The site on the bacterial transcription elongation factor GreA poses a problem of mixed chemistry. The target's nonpolar P123, L124, P140 and M141 lie among exposed backbone groups and the charged E121, D143 and R147, so a binder must cover greasy surface while accommodating polar neighbors.

Target sequence: MGVQELYISQQGLENLKRELEELKQQRVEITEKIKDAREFGDLSENAEYQEAKTKQSFIEGRIEEIEATLKMAKVIDAKNNANGEISVGSTVVVDGTGREVTYQIVGSNEVSPEEGKISNESPLGVALMGHRAGDRVMVPMADGEEREYLIVKVS

Starting binder, a 65-residue minibinder: MSEEAKKLYNKMIEYAAIAPPSMNKELLEAFKEVIKELMRSGQREAAEQFRKLQLSFIKFLEKQQ

Folding the sequences together gives this model.
């Protein structure tokens, strides 16, 4: 049986991590239940004890499966910008008005200002392209002034 | 001008910063309608401020050609 590279989405990775944490909590609970049942001293015919052992086996098996998957998985990230520069597809948090605003840079056919999806061809989009978190950019505004935007986060 | 007019003024500036070139004609028409309504409602001082903004926006678009 060959070892395969496993590819998983970012959402899939997050789902597995969440399930793993839930199972670890259940493991704590079932371990205490088994401990309590053992202290009553009649384990061979105790249906609650046998049920708890069965649940423990399932929980441990699933934990092992998830941990192996996480160890082998490679994340496919559609926003693949290895050097941290803003590009089409980037989500950018900026501050130009004293409040942080989140935008996603998209192509012109996907623009939706009410959803925070702005074009890379807009004045703000053009000014942001190629910059990184921590940069400050000057954006020409319709009133003839320039506004300074701090790039807070790029993802 | 009124607080409502000030909010709209600032919103138009912000929207122009995030709008792609394909929306520029729509924005220019929006300026015309806002100015017309402000004049109809007797808000002449606000209408003049929006007129100045409209002219500045037109110059802004010309520089990006």
């Amino acid at each position: 049986m060959g070892v395969q590279e496993l590819y998983i989405s970012q959402q899939g990775l997050e789902n597995l991590k969440r399930e793993l944490e839930e199972l670890k909590q259940q493991r704590v609970e079932i371990t205490e239940k088994i401990k309590d049942a053992r202290e009553f001293g009649d384990l061979s015919e105790n249906a609650e004890y046998q049920e708890a052992k069965t649940k423990q086996s399932f929980i441990e098996g699933r934990i092992e499966e998830i941990e192996a998957t996480l160890k082998m998985a490679k994340v496919i990230d559609a926003k693949n910008n290895a050097n941290g520069e803003i590009s089409v597809g980037s989500t950018v948090v900026v501050d130009g008005t004293g409040r942080e605003v989140t935008y996603q840079i998209v192509g012109s056919n996907e623009v939706s200002p009410e959803e925070g999806k702005i074009s890379n061809e807009s004045p703000l989009g053009v000014a942001l392209m190629g910059h990184r978190a921590g940069d400050r950019v000057m954006v020409p505004m319709a009133d003839g002034e320039e506004r300074e935007y701090l790039i807070v986060k790029v993802s | 001008m009124s607080e409502e007019a000030k909010k709209l003024y600032n919103k138009m500036i912000e929207y122009a910063a995030i709008a792609p070139p394909s929306m520029n004609k729509e924005l220019l028409e929006a300026f015309k309608e806002v100015i017309k309504e402000l004049m109809r409602s007797g808000q002449r001082e606000a209408a003049e401020q929006f007129r100045k903004l409209q002219l500045s926006f037109i110059k802004f678009l010309e520089k990006q050609q």

The binder meets the site mainly with helices 1 and 3. Each step makes substitutions in the current lead, the best design so far. All structures are computed, and every effect comes from comparing predicted interfaces rather than from measurement.

## Step 1: F57M and F60M

Introduced into the binder, F57M and F60M give a predicted affinity that is compromised. On helix 3, M57 stays against target A142 and adds a backbone hydrogen bond to it. M60 keeps target P140 but trades P123 for M141 and A142. Exchanging two rigid rings for flexible chains may loosen the fit, though neither substitution is tested alone.

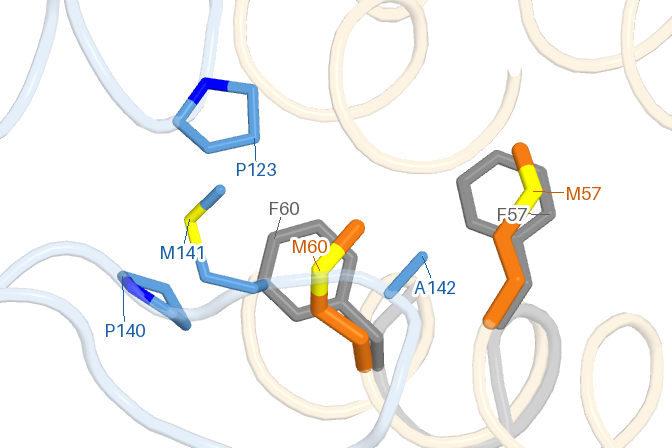
F57M and F60M near target P123 and P140–A142, with old side chains gray, new ones orange and target residues blue. These views use one predicted model apiece and draw its polar contacts as dashes; only those that persist from model to model count as bonds in the text.

## Step 2: M23E and F60K

With M23E and F60K, predicted binding is flat. Binder position 23, on helix 2, gives up only a marginal contact with target V111. K60 leaves target P123 but lies against P140 and M141, where its methylene groups may partly replace the ring. Binder P20 also leaves target S119. The lead is unchanged.

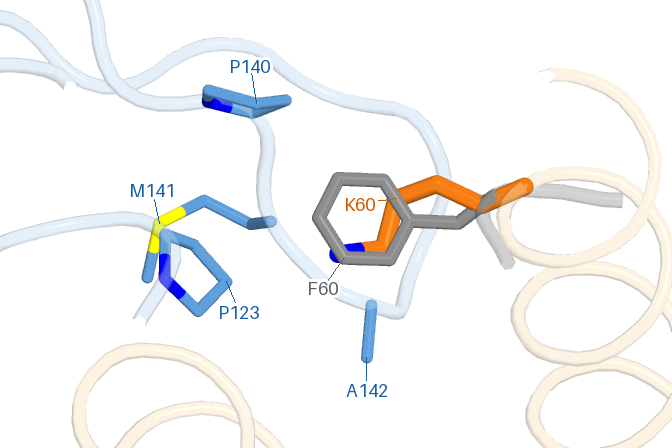
F60K beside target P123 and P140–A142.

## Step 3: I18M and P21H

The I18M/P21H variant is predicted to bind far worse than the current lead. On helix 1, I18 nestles against target Y103, P113 and I118; methionine loses Y103. At the start of helix 2, histidine only grazes target E121, on which proline rested. Compact, rigid side chains may suit both places better.

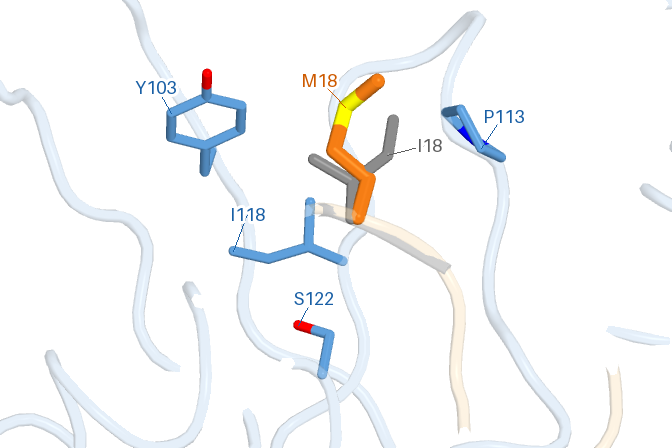
I18M among target Y103, P113, I118 and S122.

## Step 4: P21R and Q64V

For the binder carrying P21R and Q64V, predicted association is disfavored. Despite its complementary charge, R21 hardly reaches target E121, and V64 loses glutamine's faint contact with target P123. Binder P20 leaves target S119, while binder E14 gains a salt bridge to target R147, evidently too little to compensate.

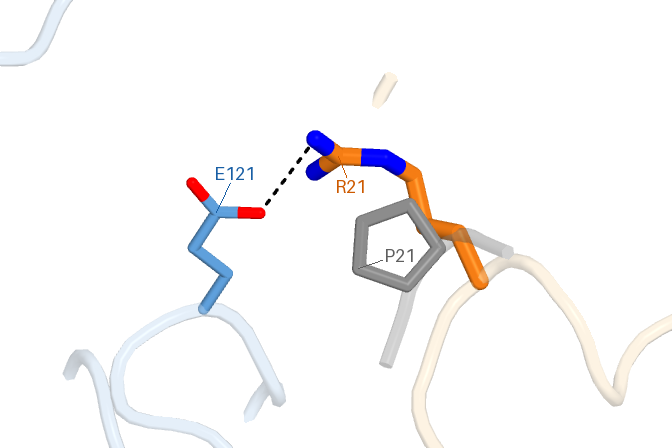
P21R beside target E121.

## Step 5: A17T and F60M

Together, A17T and F60M compromise the computed affinity. T17 preserves alanine's backbone hydrogen bond to target L124 and its contact with M141, while M60 lies against target P140 and A142, away from P123. Threonine may sit awkwardly so close to the target backbone, but the contacts do not settle the cause.

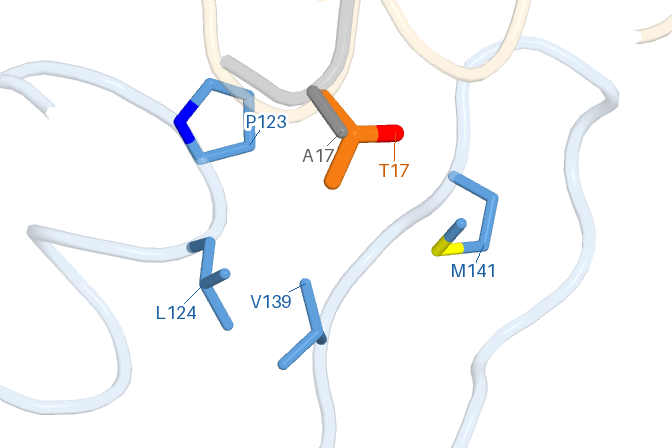
A17T among target P123, L124, V139 and M141.

## Step 6: A16V and L53I

For A16V with L53I, predicted binding is sharply down, and no reliable complex emerges. In the lead, A16 skims target P123 and A142, and L53 rests on target D143. Both replacements branch at the β-carbon, which helices tolerate less well and which may crowd the interface.

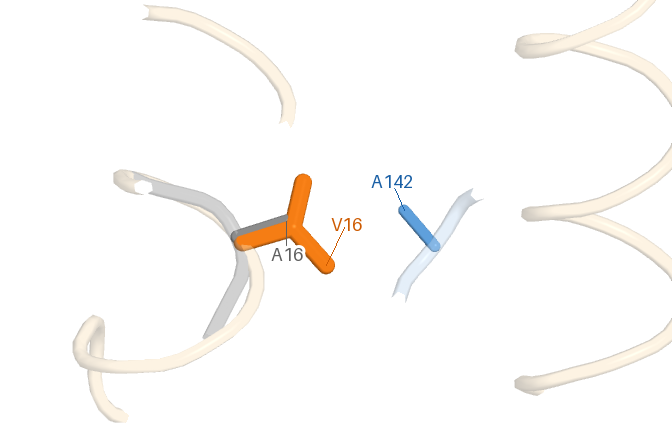
A16V near target A142, superimposed on the lead's pose.

## Step 7: M23H and F57Y

The M23H/F57Y variant looks, in the model, like a better binder. Y57 keeps a ring against target A142 and adds a backbone hydrogen bond to it. H23 makes no lasting target contact, and binder P20 leaves target S119. Tyrosine is the likelier contributor, although the same bond accompanies M57 in step 1 and cannot by itself explain the gain. Both substitutions are carried forward in the new lead.

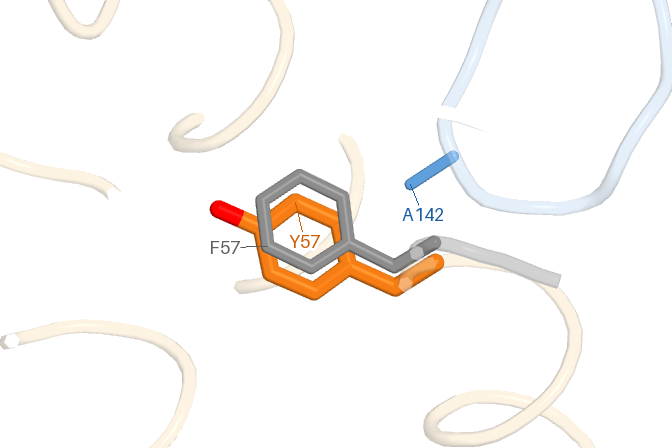
F57Y against target A142.

## Step 8: I13W, A17Q and P20N

With I13W, A17Q and P20N, predicted association is strongly disfavored, and the binder's placement becomes uncertain. In the lead, I13 and A17 both touch target M141, and the loop residue P20 covers target V111. Added bulk on helix 1 and a looser loop are both plausible causes.

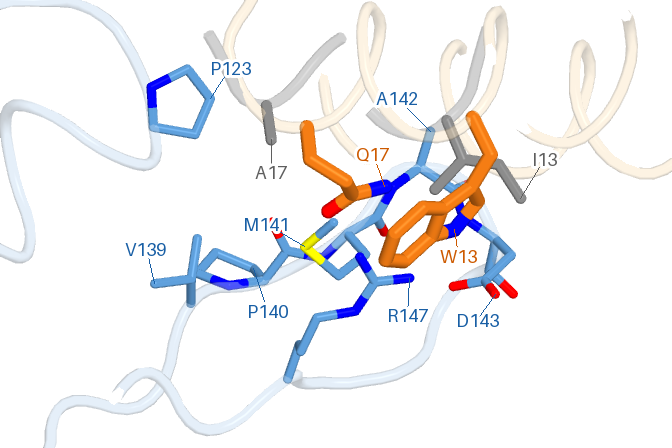
I13W and A17Q near target P123, V139–D143 and R147, superimposed on the lead's pose.

## Step 9: E14Y, A17G and Y57R

Introducing E14Y, A17G and Y57R severely compromises predicted affinity, leaving no dependable binding mode. The substitutions remove an acid near target R147, a methyl group against target M141 and the ring on target A142. Glycine may also destabilize helix 1.

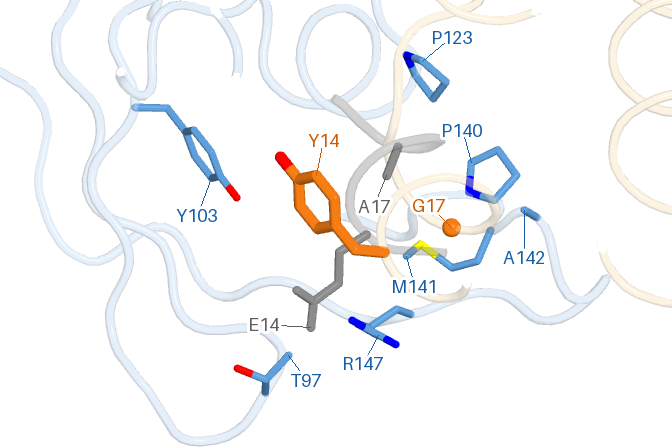
E14Y and A17G near target Y103, P123, P140–A142 and R147, superimposed on the lead's pose.

## Step 10: H23Y and L53I

The prediction for H23Y with L53I is that binding falls steeply. I53 still touches target D143, while Y23 reaches target R62 and binder E37 meets target Q50. These contacts lie outside the original site and may signal a shifted pose, but they do not explain the loss.

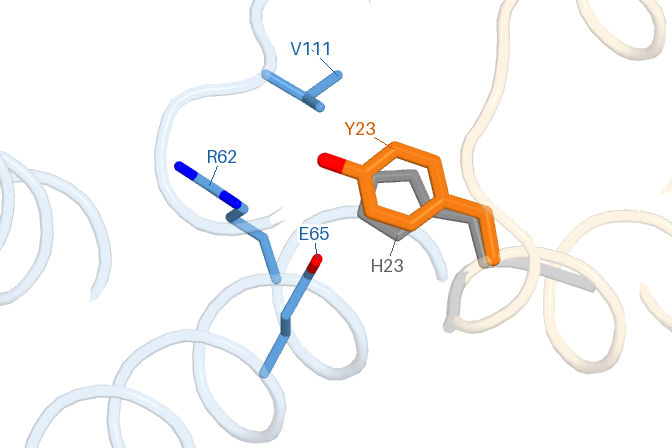
H23Y with target R62, E65 and V111.

## Step 11: Y15V, A17I and A19E

The Y15V/A17I/A19E variant is modelled as a worse binder than the current lead. I17 keeps the backbone bond to target L124 and the M141 contact, and extends to P123 and V139. However, V15 no longer reaches target P113, binder I18 also leaves it, and the loop residue E19 only brushes the surface. Broader contact at position 17 does not rescue the combination.

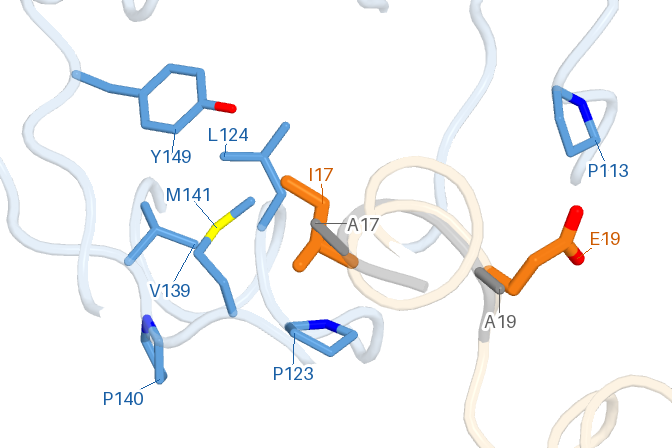
A17I and A19E with target P113, P123, L124 and V139–M141.

## Step 12: Y15Q, A17V and L53R

For the binder carrying Y15Q, A17V and L53R, computed association is heavily disfavored, with no trustworthy pose. The ring on target P113 is gone, and position 17 is enlarged beside target L124. Arginine could in principle pair with target D143, but nothing here shows that it does.

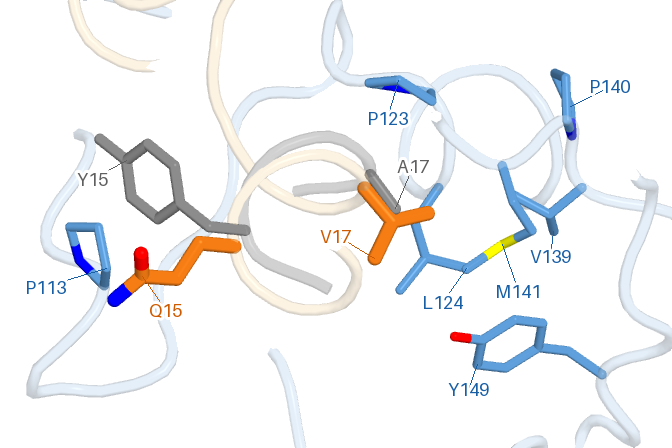
Y15Q and A17V with target P113, P123, L124 and V139–M141.

## Step 13: A16R and I18T

A16R and I18T give a greatly compromised predicted affinity and no well-defined complex. Arginine puts a long, charged chain where alanine skirts target P123 and A142. Threonine offers less nonpolar surface to target Y103, P113, I118 and L124, all touched by I18 in the current lead. Either could be responsible.

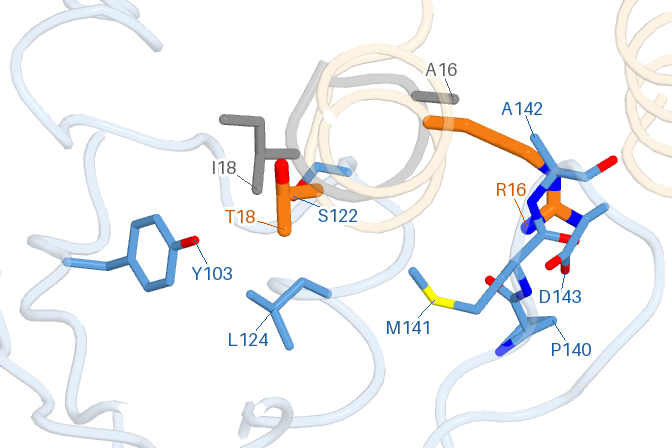
A16R and I18T near target Y103, L124 and P140–D143, superimposed on the lead's pose.

## Step 14: A16M and A17V

With A16M and A17V, expected binding is far down, and the model cannot place the binder with confidence. Both replacements are nonpolar, which suggests a problem of shape: the alanines may let helix 1 approach closely enough to hydrogen-bond with the backbone of target L124.

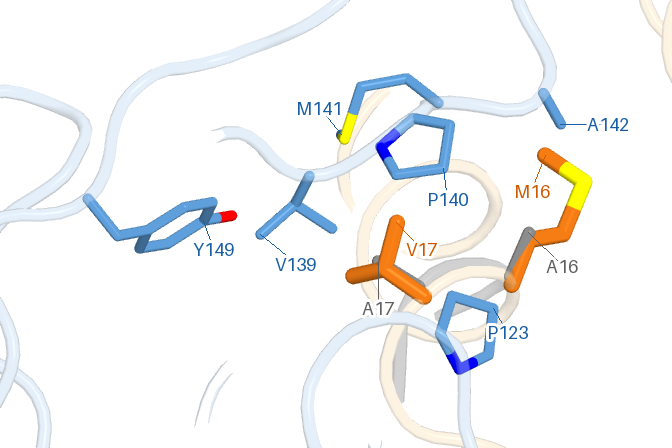
A16M and A17V with target P123 and V139–A142.

## Step 15: I18N and Q64P

The I18N/Q64P variant looks like a much worse binder in the prediction. Polar N18 retains only target I118 from isoleucine's hydrophobic patch. P64 loses the faint contact with target P123 and may fray the end of helix 3. Binder P20 regains target S119, without offsetting the loss.

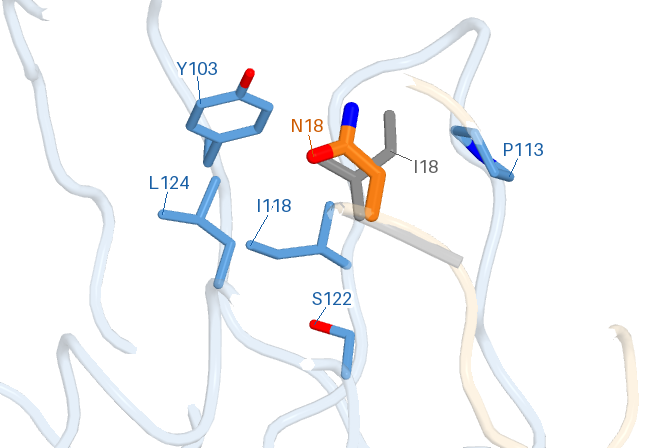
I18N among target Y103, P113, I118, S122 and L124.

## Step 16: I13V, F60M and Q64M

For the binder carrying I13V, F60M and Q64M, predicted association is favored over the current lead. The smaller V13 keeps target M141 and D143. M60 holds target P140 and M141 but releases A142 and P123, and M64 now packs against P123, which glutamine only grazed. Binder I18 leaves target P113. F60M also appears in two weaker variants, so it may depend on M64 covering P123, though no variant isolates this. All three substitutions are kept.

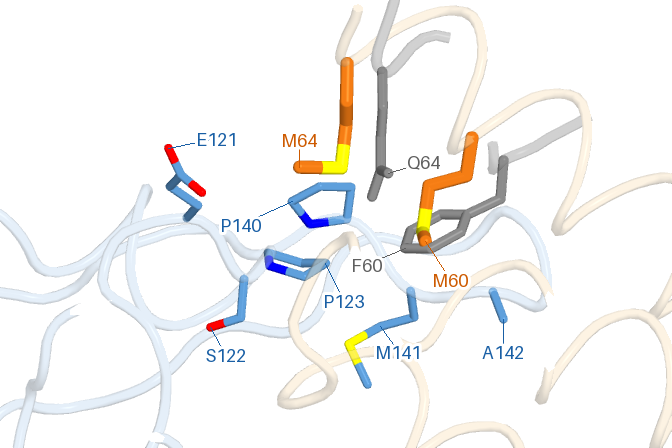
F60M and Q64M along target E121–P123 and P140–A142.

## What the site asks of a binder

The best design comes from step 16 and carries I13V, M23H, F57Y, F60M and Q64M. Its interface is modelled with confidence, and it is predicted to bind better than the starting design.

Final sequence: MSEEAKKLYNKMVEYAAIAPPSHNKELLEAFKEVIKELMRSGQREAAEQFRKLQLSYIKMLEKMQ

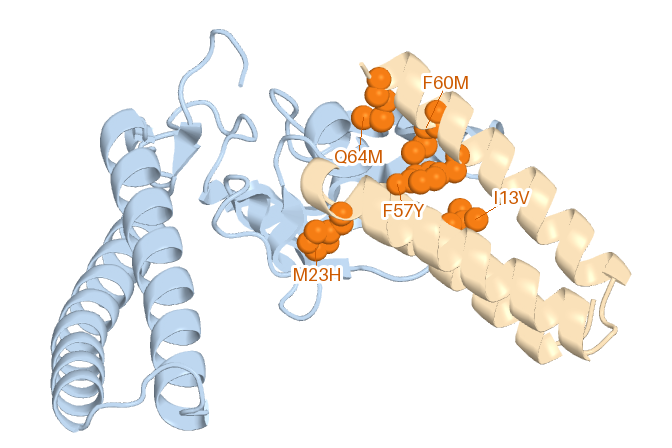
The final complex, with the target pale blue, the binder pale orange and the substituted side chains as orange spheres.

The predictions favor a closely seated helix 1, with alanine at binder positions 16 and 17 and a backbone hydrogen bond from A17 to target L124. Around these sit a modest aliphatic residue at 13 for target M141, glutamate at 14 for target R147, tyrosine at 15 for target P113, and isoleucine at 18 for target Y103, I118 and L124. Binder prolines 20 and 21 rest on target V111 and E121.

On helix 3, the favored arrangement has leucine at 53 and tyrosine at 57 against target A142, with binder S56 hydrogen-bonding to the backbone of target A142 and G144. Methionines at 60 and 64 share target P140, M141 and P123.

Because substitutions always come in groups, the cautions are inferences. The predictions argue against larger residues at 16, any tested replacement at 17, polar residues or methionine at 18, isoleucine at 53, and losing the ring at 15 or 57 or the proline at 21.